# A nanobody against a Halobacillus glutaredoxin domain

A cysteine sat at the heart of this site, the first of a Cys-His-Met-Cys motif of the kind glutaredoxins use for redox chemistry. The target was a glutaredoxin domain-containing protein from Halobacillus, and the binder was a nanobody of 118 residues. Every structure and every change in binding described here came from computation, not experiment.

Target sequence: MNVLYTIDGCHMCAEARKSLLDRHIPFKEVNLFRTPGAQKQLKERFGEVYVPVVLTSAASIKGKEIFTHSFHSITNK

Starting nanobody: QVQLVETGGGLVQPGGSLKLSCAASGSTSNIYSRGWYRQAPGKQRELVATMYSDGTIVSEDSVKGRFTISRDNAKNTVYLQMNSLKPEDTAVYYCNALLELYYMILYWGQGTQVTVSS

Co-folded model of the target and the binder:
């Protein structure tokens, strides 16, 4: 499961969402303003609140790396 | 690290004006964007206006024509000029900064209260 963390008013967050959609990569989106505790979780995990970030089962993909990272299927392929 | 401090909030009558300031200190050389958000009691924090480093501005439709974001790079400060204030503009106003190093980092100020009372 890929989870994309975003905020409103973040241009790179919108580009990351579009990139994942255009590449047909399945994901859920967590908007930090609509999910209580999400910013605290990111700060505890990383020491800073990074956006955008994609958390996968195995890794965290931050910022510009989202645009080049291979999110290859892990199931049935 | 970046520290952000908002000033300029207060009590104002409907139709009045306020100008908020957000001064940044610390490692500010790689700012990607500066923005203003607000949060009314019991509501989610919402975007008011954002300015990117290239000067591009995005603002919410509900504040277009009334609120203007601007900056003074020499002072590392962004402003929010709020005109024609309405009771529904009552909220704590926060500024933020997104810094682009290898990745993006989000910083917030402590907030300043704006109260518009009839």
């Amino acid at each position: 499961m890929n989870v994309l963390y975003t905020i409103d008013g973040c241009h790179m967050c919108a580009e990351a969402r579009k990139s994942l959609l255009d590449r047909h990569i399945p994901f859920k989106e967590v908007n930090l303003f609509r999910t209580p505790g999400a910013q605290k979780q990111l700060k505890e995990r990383f020491g800073e609140v990074y956006v955008p970030v994609v958390l996968t089962s195995a890794a965290s993909i931050k910022g510009k790396e989202i645009f080049t990272h291979s999110f290859h299927s892990i199931t049935n392929k | 690290q970046v520290q952000l401090v908002e000033t300029g909030g207060g009590l104002v009558q409907p139709g009045g004006s306020l100008k908020l300031s957000c001064a940044a200190s610390g490692s500010t050389s790689n700012i990607y964007s500066r923005g203003w958000y607000r949060q009314a009691p019991g509501k989610q924090r919402e975007l008011v206006a954002t300015m990117y480093s290239d000067g591009t501005i995005v603002s919410e439709d509900s504040v277009k024509g009334r609120f203007t974001i601007s900056r003074d790079n020499a002072k590392n400060t962004v402003y929010l000029q709020m005109n024609s204030l309405k009771p529904e503009d009552t909220a704590v106003y926060y500024c933020n900064a997104l810094l682009e190093l290898y990745y993006m980092i989000l910083y917030w100020g402590q907030g300043t209260q704006v109260t518009v009372s009839s």

Residues are numbered sequentially along each chain, not by an antibody scheme.

In the starting model, the nanobody's CDR3 lay along a target strand, where Met104 and Leu106 made backbone hydrogen bonds to the target's Val51 and Val49. CDR1 and CDR2 approached the motif beside the target's Cys10, while framework residues gathered around its Phe33. Each mutant was compared with the parent sequence, meaning the best design up to that point.

## 1. Y32F+Y52F+Y107E

The nanobody's Tyr32, in CDR1, hydrogen-bonded to the target's His11 and the backbone of Met12. Tyr52, in CDR2, lay against His11 and bonded to its backbone and that of Gly9. Tyr107, in CDR3, only grazed the target's Glu48.

The mutant ranked far worse and was dropped. No reliable complex emerged. Removing two hydroxyls and placing an acid near Glu48 were both plausible costs, but this mutant could not separate them.

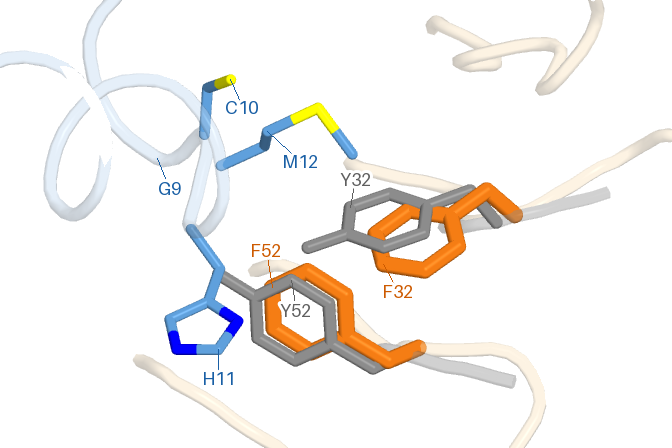
Y32F and Y52F are shown near the target's Gly9 to Met12, with old side chains in gray, new ones in orange and target residues in blue. The close-ups each come from a single predicted structure, whose polar contacts are dashed; a bond that most other predictions lack is treated as absent in the text.

## 2. E100G+Y103K+L106R

All three mutations fell in CDR3. Glu100 formed a salt bridge with the target's Lys64, Tyr103 rested on its Tyr50 and Lys62, and Leu106 nestled against its Ile7 and Val49.

A large predicted loss followed, and the parent sequence stayed. The mutant could not be placed with confidence. Possible causes included the missing salt bridge, a lysine facing Lys62, and a charged arginine among hydrocarbon side chains.

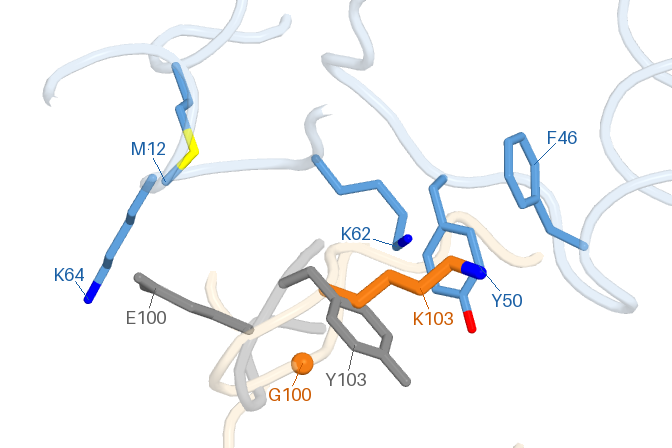
E100G and Y103K appear with the target's Tyr50, Lys62 and Lys64.

## 3. L106M

Here only the nanobody's Leu106 changed, the residue that touched the target's Ile7 and paired backbones with Val49.

Methionine underperformed in silico and was not kept. Its binding mode was uncertain. Since methionine is also hydrophobic, the loss suggested that this spot favored leucine's branched shape over a longer, more flexible chain.

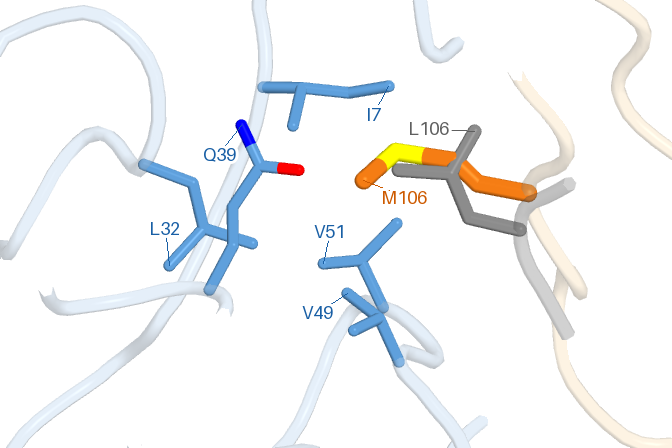
L106M is shown among the target's Ile7, Leu32, Val49 and Val51.

## 4. Y52N+N96H+Y107W

The nanobody's Tyr52 bonded to the target backbone at Gly9 and His11. In CDR3, Asn96 and Tyr107 merely brushed the target's Ile7 and Glu48, respectively.

The ranking was essentially unchanged, so the parent sequence remained. None of the new side chains held a steady contact. The nanobody's Glu100 traded the target's Lys64 for His11, and Tyr102 gained a backbone bond to Lys64, while framework residues lost a bond to Asp8 and a contact with Gly9. Tyr52's bonds thus looked dispensable, at least in this rearranged interface.

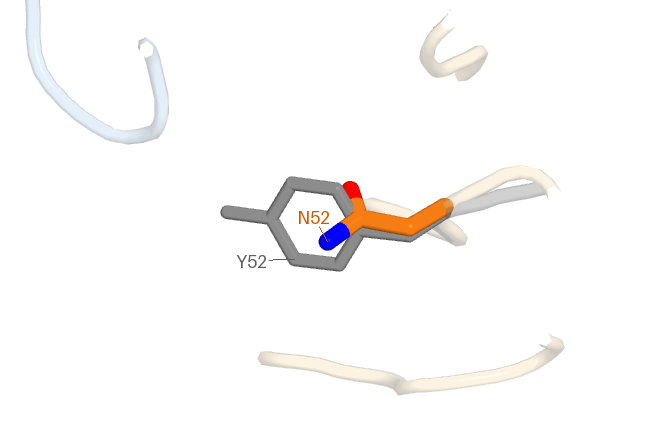
Y52N is shown with no target residue near enough to be drawn.

## 5. I105E

Ile105, between the two CDR3 residues that paired with the target strand, leaned on the target's Glu48 and Tyr50.

This mutant was a much poorer predicted binder and was discarded. It gave no dependable pose. Glutamate probably covered the tyrosine ring less well and brought a negative charge up against Glu48.

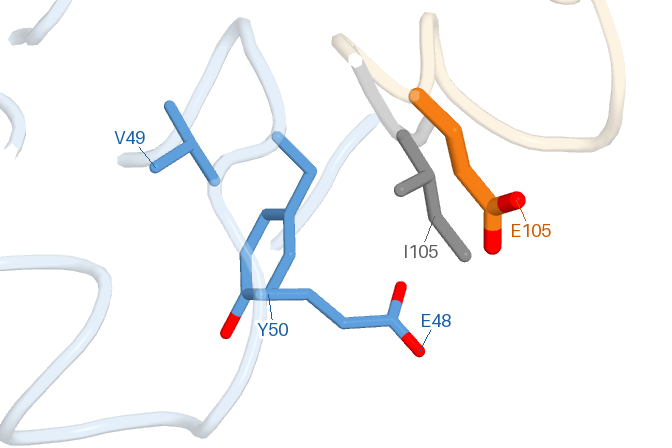
I105E appears beside the target's Glu48, Val49 and Tyr50.

## 6. Y32E+E100D+L106V

The nanobody's Tyr32 bonded to the target's His11 and Met12, Glu100 paired with Lys64, and Leu106 met Ile7 and Val49.

The combination ranked worse, leaving the parent sequence in place. With no trustworthy complex to inspect, the cause stayed open. Each replacement was shorter than the original, so any of them might have failed to reach its partner.

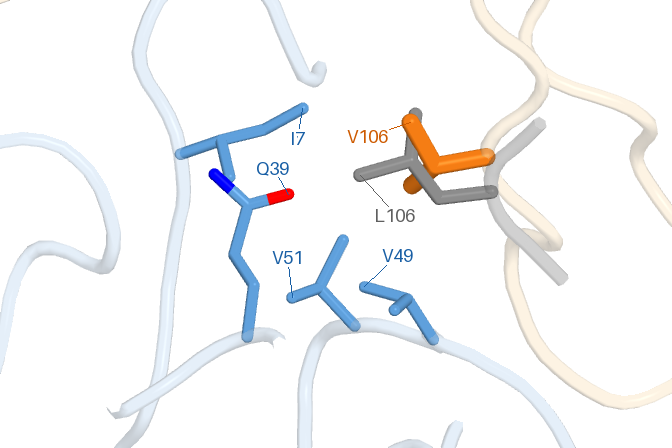
L106V is shown with the target's Ile7, Gln39, Val49 and Val51.

## 7. Y103Q

Tyr103 in CDR3 laid its ring against the target's Tyr50 and Lys62.

Glutamine outperformed it in silico, and this mutant became the parent sequence. Gln103 touched the same two residues, so the contacts alone did not explain the gain. A slimmer polar side chain may have fitted more easily beside the lysine.

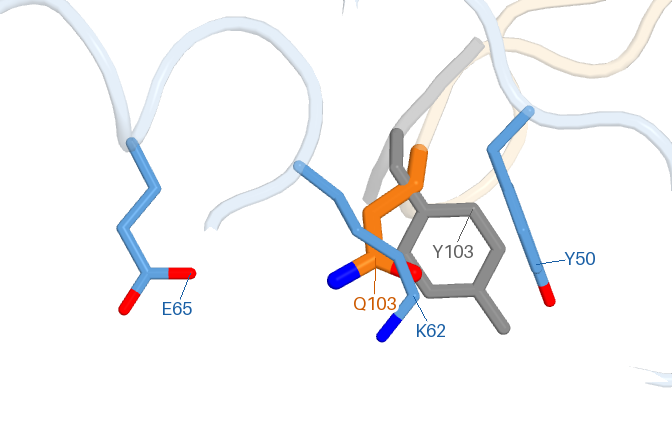
Y103Q appears with the target's Tyr50, Lys62 and Glu65.

## 8. Y52Q+E100H+Q103T

The nanobody's Tyr52 still bonded to the target backbone at Gly9 and His11, Glu100 held its salt bridge to Lys64, and Gln103 lay against Tyr50 and Lys62.

The result was a large predicted gain, and all three mutations were carried forward. Gln52 touched His11 without the hydrogen bonds, His100 rested against Lys64 without a salt bridge, and Thr103 kept both neighbors. Elsewhere, the nanobody's Tyr32 lost its bond to Met12, and Leu98 lost a contact with Ile7.

The ranking therefore rose even as polar bonds disappeared. Such bonds can be worth little at a surface, where water competes for them, but that would not itself explain a gain, and no single mutation could be credited.

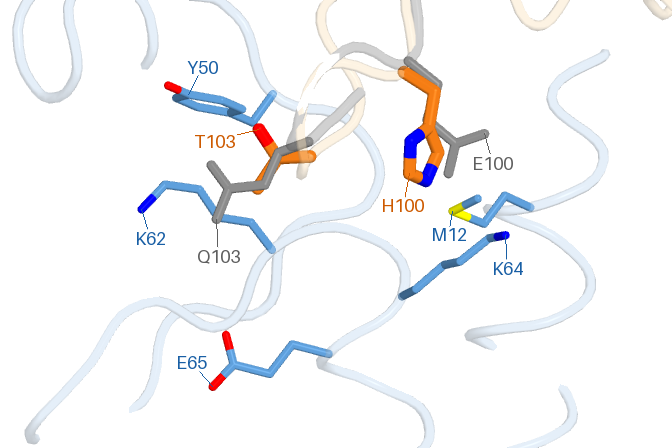
E100H and Q103T are shown near the target's Tyr50, Lys62 and Lys64.

## 9. Q52Y

This mutation restored the original CDR2 tyrosine in place of Gln52, which touched the target's His11.

Predicted binding held about level, and glutamine stayed. Tyr52 hydrogen-bonded to Gly9 and His11, and the nanobody's Tyr32 recovered its bond to Met12, though His100 parted from the target's Lys64, among other shifts. The extra bonds brought no net benefit, which suggested that the previous gain came mainly from position 100, position 103 or both.

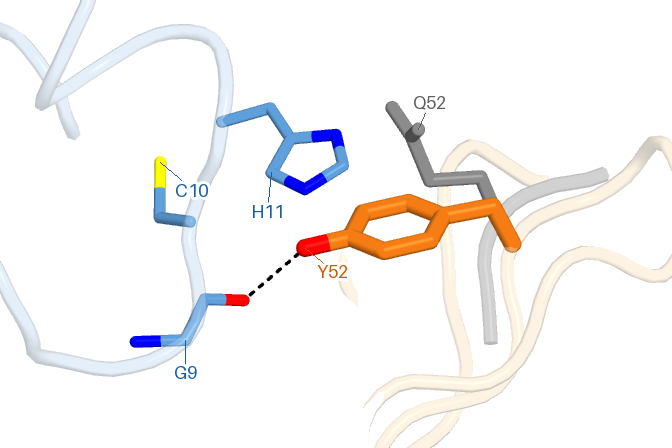
Q52Y appears beside the target's Gly9, Cys10 and His11.

## 10. L101G

Leu101, in CDR3, had no lasting contact with the target.

The glycine mutant ranked far worse and was set aside. Gly101 skimmed the target's Lys64, the nanobody's His100 lost that residue, and Tyr102 gained contacts with Lys64 and Glu65. These shifts hardly accounted for so large a loss. Leucine may have supported the loop's shape, which flexible glycine would tend to loosen.

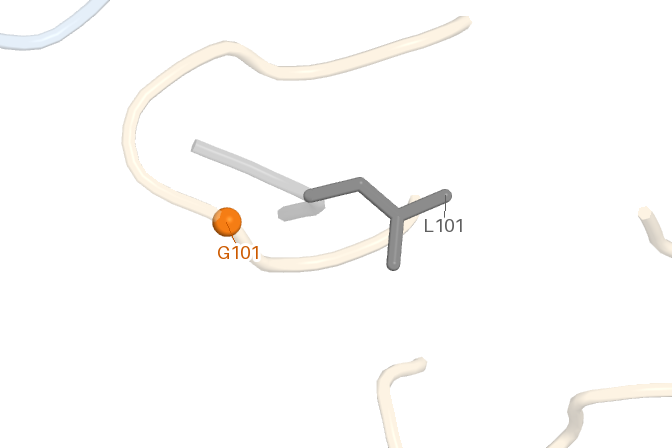
L101G is shown without target residues, none being close enough to draw.

## 11. H100E+T103Y+I105V

Two CDR3 positions reverted to their starting residues, and a third lost one carbon. His100 had touched the target's Lys64, Thr103 its Tyr50 and Lys62, and Ile105 its Glu48 and Tyr50.

This was a poorer predicted binder, so the parent sequence stood. Yet Glu100 restored the salt bridge, Tyr103 added a hydrogen bond to the target's Glu65, and Val105 kept isoleucine's partners. The loss fitted a preference for histidine at 100 or a smaller residue at 103, although valine could also have contributed.

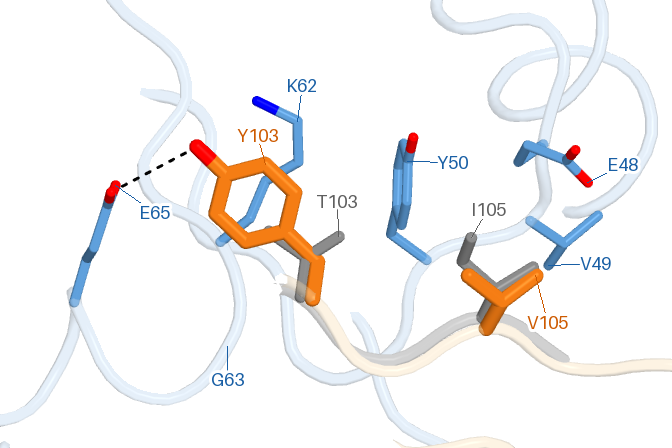
T103Y and I105V appear with the target's Glu48, Tyr50, Lys62 and Glu65.

## 12. L98E

Leu98 in CDR3 sat against the target's Cys10, the first cysteine of the motif.

Glutamate brought a steep predicted loss and was rejected. No convincing complex formed in the model. Burying a carboxylate against the cysteine would probably strip it of water without supplying a compensating positive charge.

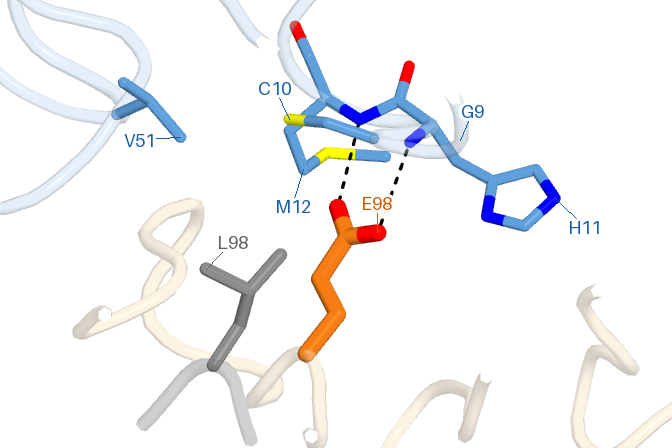
L98E is shown with the target's Gly9, Cys10, His11, Met12 and Val51.

## 13. Y32I+I105W+Y107F

By now the nanobody's Tyr32 only skimmed the target's His11 and Met12. Ile105 lay against Glu48 and Tyr50, and Tyr107 lightly touched Glu48.

The mutant underperformed badly in silico and went no further. Its placement was unreliable. Tryptophan may have been too bulky beside the paired strands, but the other two mutations could not be cleared.

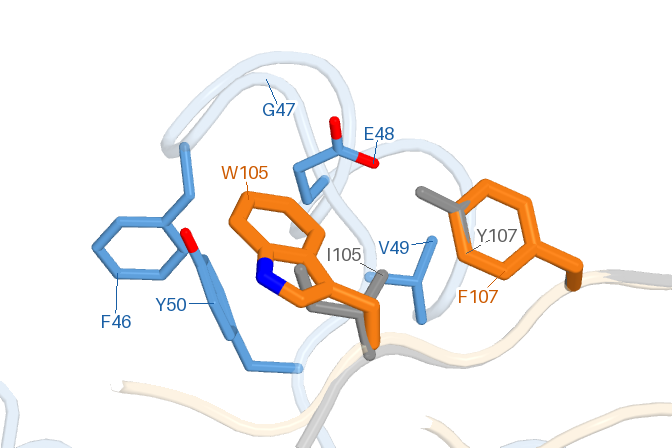
I105W and Y107F appear along the target's Phe46 to Tyr50.

## 14. L106V

This mutation, seen earlier in a combination, now stood alone. The nanobody's Leu106 still met the target's Ile7 and Val49.

Valine ranked far worse, and leucine was retained. The model found no secure pose. Valine was probably too short to fill the space, and together with the methionine result this pointed to a need for leucine's particular shape.

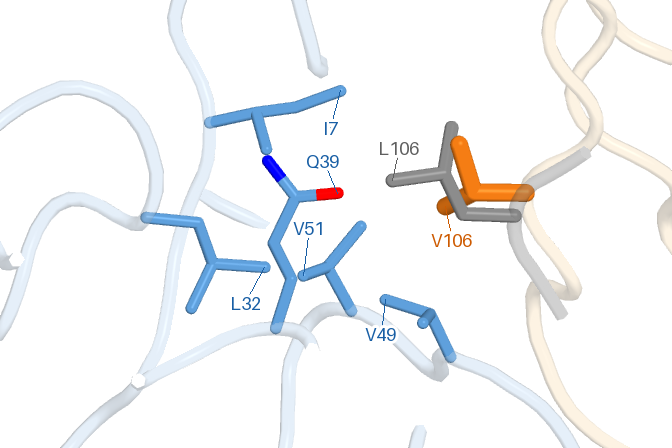
L106V is shown among the target's Ile7, Leu32, Val49 and Val51.

## 15. Y107E

Tyr107, near the end of CDR3, made only glancing contact with the target's Glu48.

The predicted loss was large, and the parent sequence was kept. No credible pose remained. Repulsion from Glu48 was a likely cause, consistent with neutral tryptophan having been tolerated in the fourth mutant. This mutation might by itself have explained the first mutant's loss.

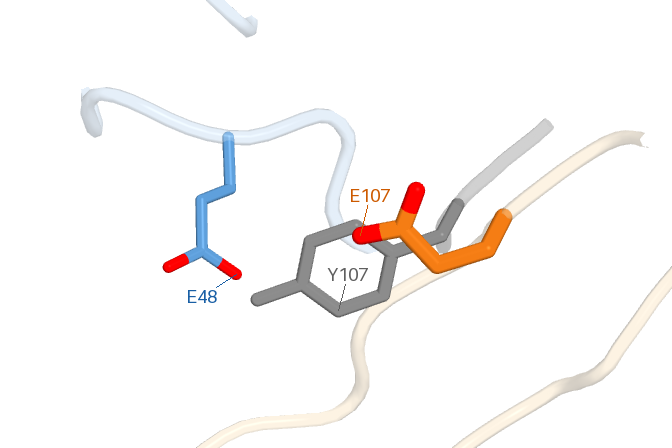
Y107E appears next to the target's Glu48.

## 16. I105H

The nanobody's Ile105 continued to rest on the target's Glu48 and Tyr50.

Histidine made a far poorer predicted binder and was not adopted. Again the pose was uncertain. Of the replacements tried here, only valine had left a well-defined complex, suggesting a need for a compact, hydrophobic, beta-branched residue of the sort that favors strands.

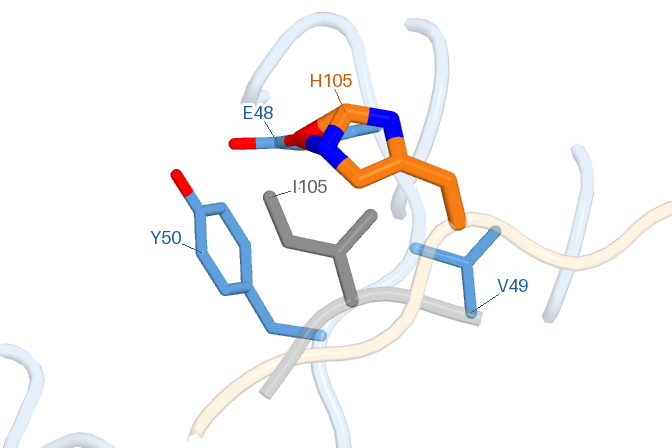
I105H is shown beside the target's Glu48, Val49 and Tyr50.

## What this target wanted from a binder

The best design was the eighth mutant, which differed from the start by Y52Q+E100H+Y103T. It ranked far better than the starting nanobody, although its predicted interface was only moderately confident.

Final nanobody: QVQLVETGGGLVQPGGSLKLSCAASGSTSNIYSRGWYRQAPGKQRELVATMQSDGTIVSEDSVKGRFTISRDNAKNTVYLQMNSLKPEDTAVYYCNALLHLYTMILYWGQGTQVTVSS

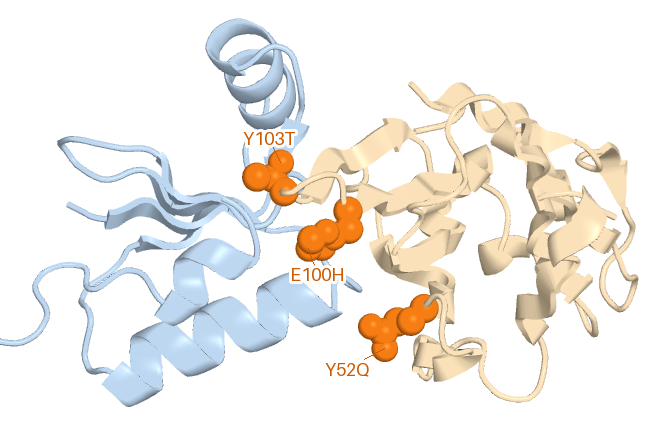
The whole final complex is shown with the target in pale blue, the nanobody in pale orange and the side chains that differ from the start as orange spheres.

The predictions favored a hydrophobic CDR3 paired with the target strand. That meant Leu106 against the target's Ile7 and Val49, Ile105 against Glu48 and Tyr50, and Leu98 against Cys10. The nanobody's Met104, which touched Met12 and bonded to Val51, was never varied. Nor were framework residues Tyr37, Arg45 and Trp108 around the target's Phe33.

Near the target's Tyr50, Lys62 and Lys64, the predictions favored a smaller, neutral polar residue at nanobody position 103, with threonine there and histidine at 100 as the best pair tried. Position 52 accepted either glutamine or tyrosine beside the target's His11.

The changes to avoid were glutamate at nanobody positions 98, 105 and 107, histidine at 105, methionine or valine at 106, and glycine at 101. Overall, the predictions appeared to reward a close fit and a well-supported loop more than extra hydrogen bonds or a surface salt bridge.